Target, a DUF2470 domain-containing protein from Actinomycetota (possibly a single domain of it): MSNPFAPEVIEAITHHMNTDHIADTLVICQGAGGRPDAEDARMTGFDATGADFAVTAAGVESAVRIAWARPLSERAEVRPEIVRLYKSSVGE

Starting binder, a 113-residue nanobody: QVQLQESGGGLVQAGGSLRLSCAASGNSYEIYNMGWYRQAPGKEREFVAAITFNGRTNYADSVKGRFTISRDNAKNTVYLQMNSLKPEDTAVYYCASALGLYWGQGTQVTVSS

The predicted pose of the binder on its target:
Amino acid sequence: MSNPFAPEVIEAITHHMNTDHIADTLVICQGAGGRPDAEDARMTGFDATGADFAVTAAGVESAVRIAWARPLSERAEVRPEIVRLYKSSVGE
Amino acid sequence: QVQLQESGGGLVQAGGSLRLSCAASGNSYEIYNMGWYRQAPGKEREFVAAITFNGRTNYADSVKGRFTISRDNAKNTVYLQMNSLKPEDTAVYYCASALGLYWGQGTQVTVSS
């Protein structure tokens, strides 16, 4: 099953997250990602079922995967899901 | 609803300093992460600095060592101390909440040579 998102879309969104929203990406990984110990994080990609991140804790980098609430197929669906993950990570 | 109001911009000579402030109102979760962005005429907006509620910071490479972001959570205020200013730092500076969900109206910083 191929990823419904074009490589260019994946690259554009990950680049935007890693340049404009580094602090927000960290909070997502600390909360929804289950790594409250993370000191740094970046988005590495995504597909229909979730997003992938690299987190650094105590100098060690590891992979973190966070599922979307539902399968996605359109670029316009990604930002609302990222926002949802952020809000869940800072709220209760 | 989040409201963000920047202040502290102005005209300054190269090598000088300015301190920007961003007063925020709204729910704590919406202003948990805060950041500064800037836009020069004819250019895309660019990231400058961000700070988490717990005080972790990150900076664009172009400002590392010259700019410092800080916050006073009791006052819901975020600061950007800008030192060693260069003409290239001339821009409108915007305060924003996480993921660009809310933005201030901007404050002009002009650095003359």

The site is a largely helical face of the target, where hydrophobic residues such as M17, V27, I82, V83 and V90 lie among charged ones such as D20, D24 and R79. In the starting binder, CDR3 residue L99 reaches between the helices, CDR1 residue N33 hydrogen-bonds to target A23, D24 and Y86, and framework residues Y37 and F47 rest against target D20. Numbering is sequential along each chain and follows no antibody scheme.

All structures and binding outcomes here are computed, not measured. Each mutant is built on and compared with the template, the best design up to that point.

## Mutant 1: A98->Y

A98->Y in CDR3 is predicted to be strongly deleterious. The template's alanine packs against target Y86, whereas the mutant has no reliably modelled binding mode. A phenol ring probably needs more room than this close approach allows.

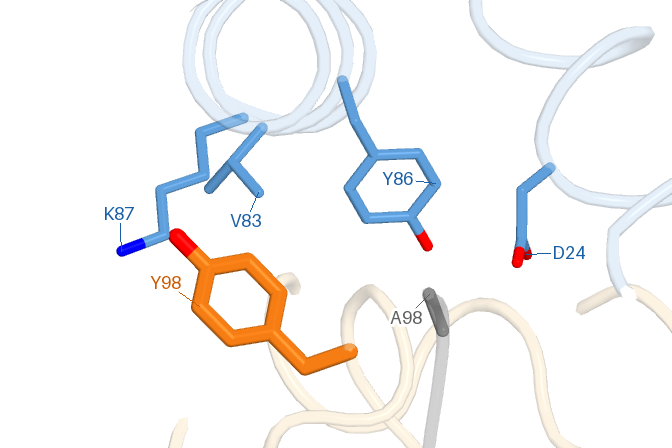
A98->Y laid onto the template's pose near target D24, V83, Y86 and K87, with the old side chain gray, the new one orange and target residues blue. The close-ups each come from a single predicted structure, whose polar contacts are dashed; only those that persist from model to model count as bonds in the text.

## Mutant 2: L99->F

With L99->F in CDR3, the binder is far less likely to bind, by the model. The leucine packs among target M17, H21, D24, I82, V83 and Y86, and its backbone hydrogen-bonds to D24 and R79. The phenylalanine mutant cannot be placed with confidence, which suggests that a larger, flat side chain fits this pocket poorly despite being hydrophobic.

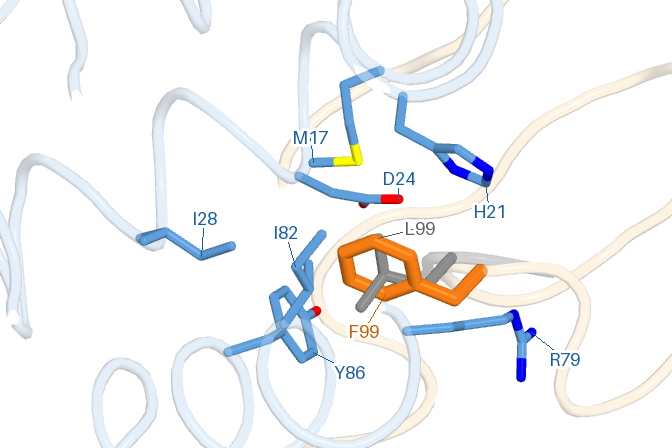
L99->F with target M17, H21, D24, I28, R79, I82 and Y86.

## Mutant 3: S28->I

S28->I in CDR1 gives a predicted gain, and the mutant becomes the template. Neither side chain makes a lasting contact with the target. Further along the loop, however, binder I31 gains a backbone hydrogen bond to target Y86 and packing against E92, while binder Y32 gains a hydrogen bond to E92. The effect is presumably indirect, through the conformation of CDR1.

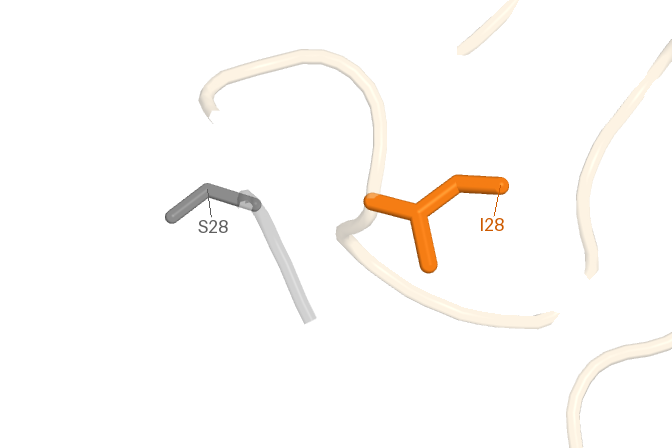
S28->I, with no target residue close enough to be drawn.

## Mutant 4: R56->Y

The CDR2 mutant R56->Y is predicted to bind more tightly, and the mutation is carried forward with I28. Arginine lies against target E39 and hydrogen-bonds to its backbone, while tyrosine packs on target A23 and L26. An aromatic ring may cover this nonpolar patch better than a charged chain can.

CDR1 also shifts. Binder Y29 now touches target V90 and G91, and Y32 touches V27, but I31 loses its contacts with Y86, V90 and E92.

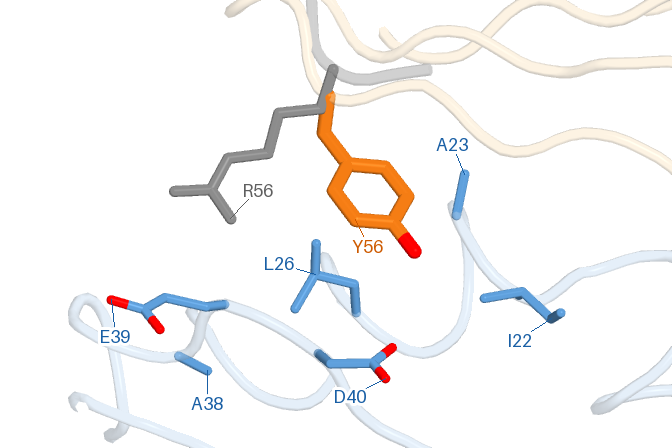
R56->Y with target I22, A23, L26, A38, E39 and D40.

## Mutant 5: L99->K

A large predicted loss follows L99->K. The leucine's contacts between the helices give way to an uncertain placement of the whole binder. Although target D24 is a potential partner, lysine would probably have to bury its charge among M17, I82 and V83, close to the positive R79.

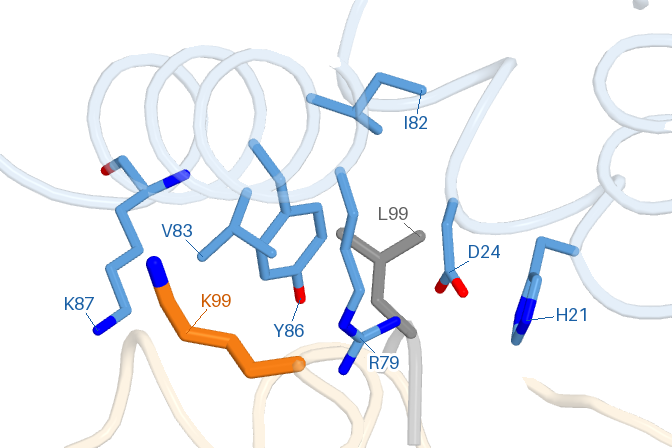
L99->K laid onto the template's pose near target H21, D24, R79, I82, V83, Y86 and K87.

## Mutant 6: G100->R

G100->R in CDR3 is predicted to weaken binding greatly. The glycine only grazes target H21 and R79, and no dependable complex emerges with arginine. The long cationic side chain may crowd or repel R79, or the loop may need glycine's backbone freedom to seat the neighbouring L99.

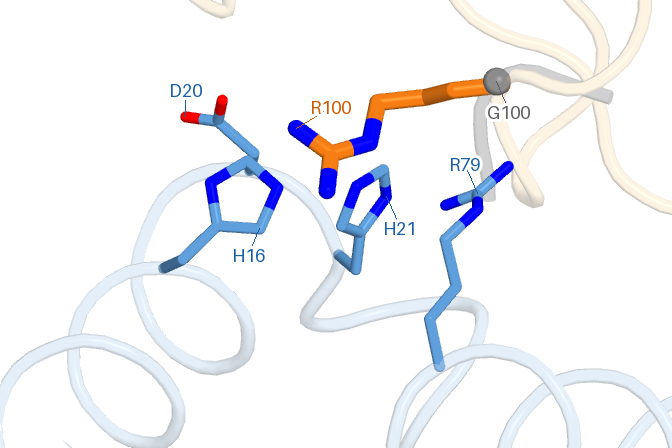
G100->R laid onto the template's pose near target H16, D20, H21 and R79.

## Mutant 7: L99->Q

The model makes L99->Q much less likely to bind than the template. Glutamine is uncharged and not far from leucine in size, yet the mutant's position on the target is unresolved. Its polar amide is presumably a poor substitute for leucine's methyl groups against target M17, I82 and V83.

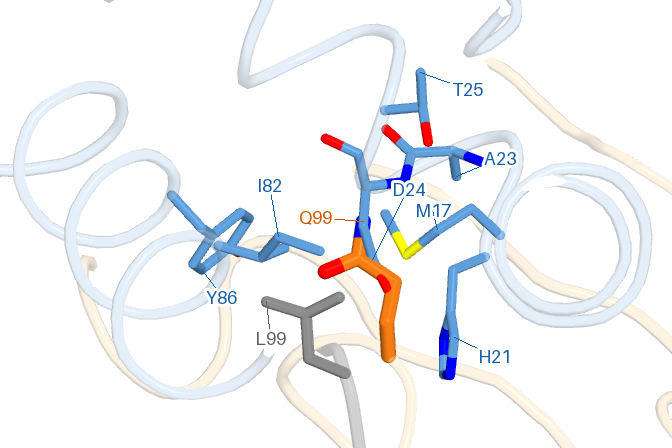
L99->Q laid onto the template's pose near target M17, H21, A23, D24, T25, I82 and Y86.

## Mutant 8: Y32->K

Y32->K in CDR1 is predicted to be neutral, so the template keeps its tyrosine. The ring packs on target V27 and V90, and lysine retains only the V90 contact. Binder T52 meanwhile comes to rest on target A23 and V27, which may offset the difference. An aromatic ring appears dispensable at this position.

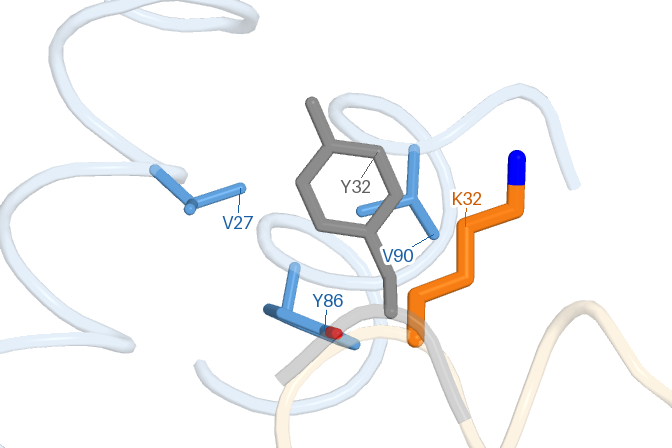
Y32->K with target V27, Y86 and V90.

## Mutant 9: Y32->F

Y32->F is predicted to bind far more weakly. Only a hydroxyl is removed, but the mutant has no well-defined pose, and the tyrosine's packing on target V27 and V90 does not explain why. Tyrosine and lysine both end in a hydrogen-bond donor, which phenylalanine lacks, so a polar tip may matter here.

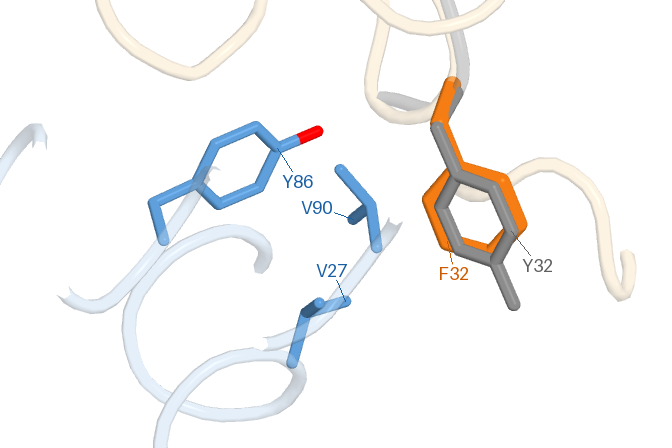
Y32->F laid onto the template's pose near target V27, Y86 and V90.

## Mutant 10: N58->L

N58->L in CDR2 is predicted to be deleterious and is not kept. Asparagine packs on target I22, and leucine reaches both I22 and A23. Elsewhere, binder I31 regains its backbone hydrogen bond to target Y86, N33 packs on A23 and F53 packs on V27. Binder Y29 leaves target V90 and G91, and Y32 leaves V27.

These mixed changes offer no clear cause, although the loss of a polar group at position 58 may contribute.

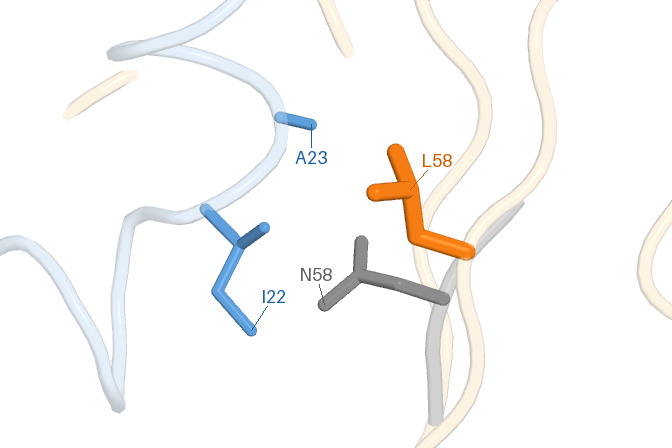
N58->L with target I22 and A23.

## Mutant 11: N33->W

For N33->W in CDR1, the predicted loss is large. The asparagine hydrogen-bonds to target D24 and the backbone of A23, and it packs on Y86, to which its own backbone is also bonded. With tryptophan, the model finds no convincing arrangement. The bulky indole probably cannot fit the space or reproduce the amide's hydrogen bonds.

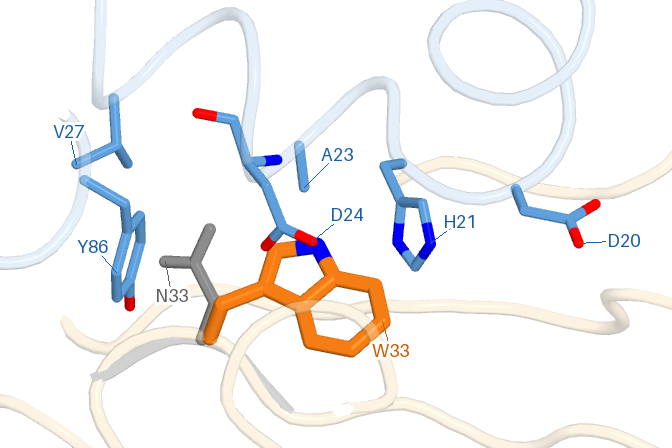
N33->W laid onto the template's pose near target D20, H21, A23, D24, V27 and Y86.

## Mutant 12: L99->I

L99->I is predicted to be highly deleterious. The isomer preserves leucine's size and hydrophobicity, but the binder no longer docks with any certainty. Branching nearer the backbone may prevent the side chain from reaching target M17 and I82, or disturb the backbone bonds to D24 and R79. The pocket appears to select for shape as well as chemistry.

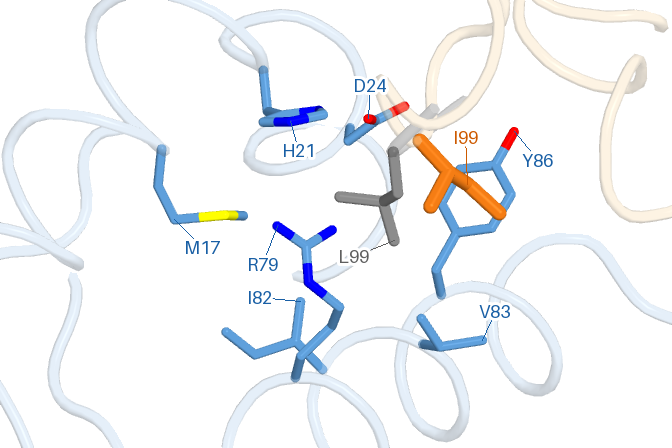
L99->I with target M17, H21, D24, R79, I82, V83 and Y86.

## Mutant 13: L99->P

Binding is predicted to be much weaker with L99->P, and the modelled complex is unreliable. Proline has no backbone NH to donate and restricts the loop's conformation, which probably disrupts the hydrogen bonding that leucine's backbone makes with target D24 and R79. Its compact ring would also leave much of the pocket empty.

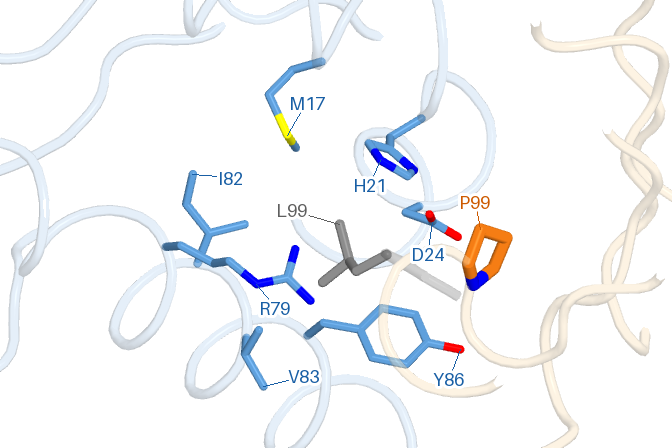
L99->P laid onto the template's pose near target M17, H21, D24, R79, I82, V83 and Y86.

## Mutant 14: Y29->S

Y29->S in CDR1 leaves predicted binding essentially unchanged, and the template stands. Tyrosine packs on target V90 and G91, whereas serine touches E92 and hydrogen-bonds to it. At this edge of the site, a small polar contact seems to be a fair exchange for aromatic packing.

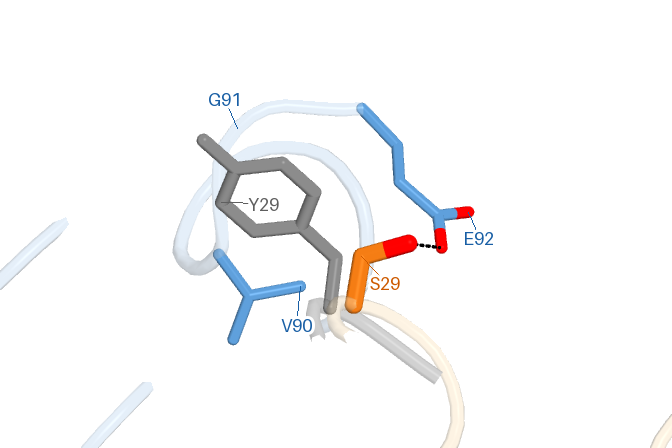
Y29->S with target V90, G91 and E92.

## Mutant 15: L101->E

The CDR3 mutation L101->E brings a large predicted loss. Leucine packs on target V83, and glutamate replaces that contact with a salt bridge to target K87. An ion pair at the surface, in competition with water, probably cannot repay the loss of hydrophobic cover over V83.

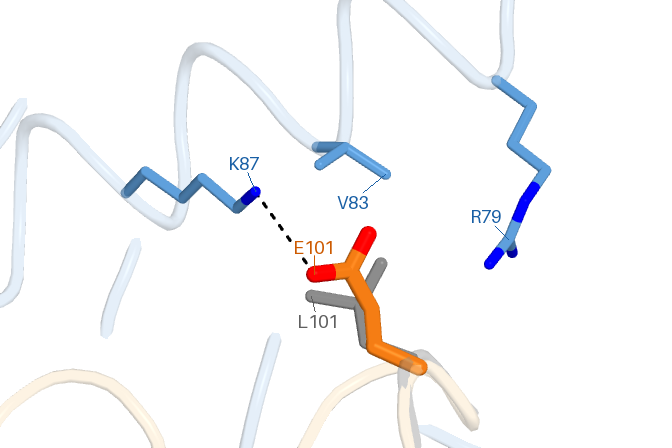
L101->E with target R79, V83 and K87.

## Mutant 16: Y32->E

Y32->E makes binding far less likely, by the model. The template's ring lies on target V27 and V90, while the glutamate mutant settles into no trustworthy pose. Like phenylalanine, glutamate lacks the terminal donor shared by tyrosine and lysine, and its negative charge may also be repelled by target E92.

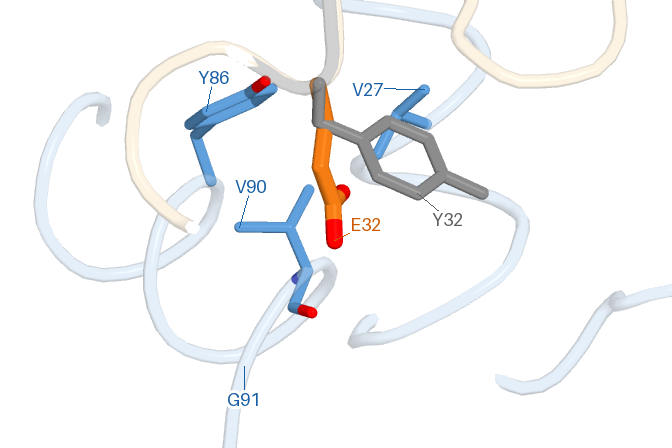
Y32->E laid onto the template's pose near target V27, Y86, V90 and G91.

## Mutant 17: N58->Y

N58->Y in CDR2 is predicted to be beneficial, and it joins I28 and Y56 in the template. Where asparagine touches only target I22, tyrosine packs on I22, A23 and L26 and hydrogen-bonds to D40. In CDR1, binder I31 recovers its contacts with target Y86, V90 and E92, as Y29 releases V90 and G91 and Y32 releases V27.

A similar CDR1 shift accompanies the predicted loss with N58->L. The gain therefore more plausibly comes from tyrosine's longer reach and its hydroxyl, both of which leucine lacks.

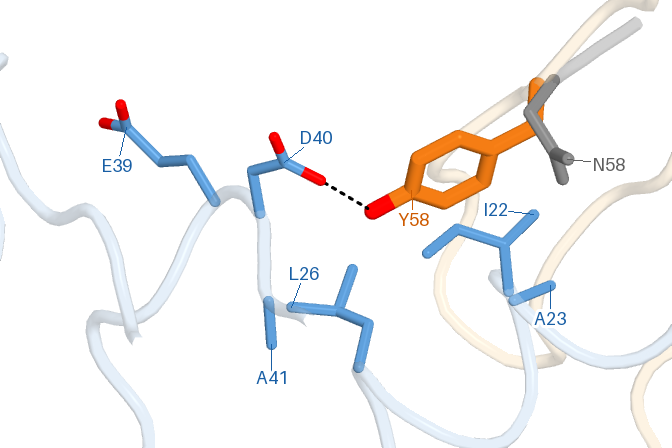
N58->Y with target I22, A23, L26, E39, D40 and A41.

## Final design

The best design overall is S28->I/R56->Y/N58->Y: QVQLQESGGGLVQAGGSLRLSCAASGNIYEIYNMGWYRQAPGKEREFVAAITFNGYTYYADSVKGRFTISRDNAKNTVYLQMNSLKPEDTAVYYCASALGLYWGQGTQVTVSS

It is predicted to bind much more tightly than the starting nanobody, and its interface is modelled with confidence. In this complex, binder Y56 lies on target L26 and E39, beside Y58. Also in CDR2, T52 packs on target A23 and V27, F53 packs on V27 and V90, and N54 hydrogen-bonds to Q30.

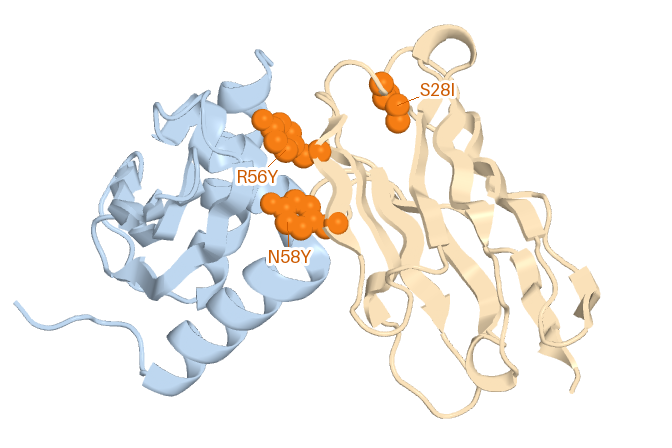
The whole final complex, with the target pale blue, the binder pale orange and the side chains that differ from the start shown as orange spheres.

## What the target wants from a binder

The predictions favor a CDR3 anchored by leucine at position 99, with its side chain in the pocket lined by target M17, H21, I82, V83 and Y86 and its backbone bonded to D24 and R79. Around it, they favor small residues at 98 and 100, a hydrophobic residue at 101 over target V83, and asparagine at 33 bonding to target A23, D24 and Y86. Framework Y37 and F47 meet target D20 in both the starting and final designs, but their contribution is untested.

In CDR2, the model prefers tyrosines at 56 and 58, which together cover target I22, A23 and L26, with Y58 also bonding to D40. In CDR1, it prefers isoleucine to serine at 28, apparently for an indirect effect on the loop. Position 29 accepts tyrosine or serine, and position 32 accepts tyrosine or lysine, possibly because both can donate a hydrogen bond.

The predictions argue against replacing L99, even with its isomer, and against bulky side chains at 33, 98 or 100. They also disfavor glutamate or phenylalanine at 32, leucine at 58, and trading the hydrophobic contact at 101 for a salt bridge.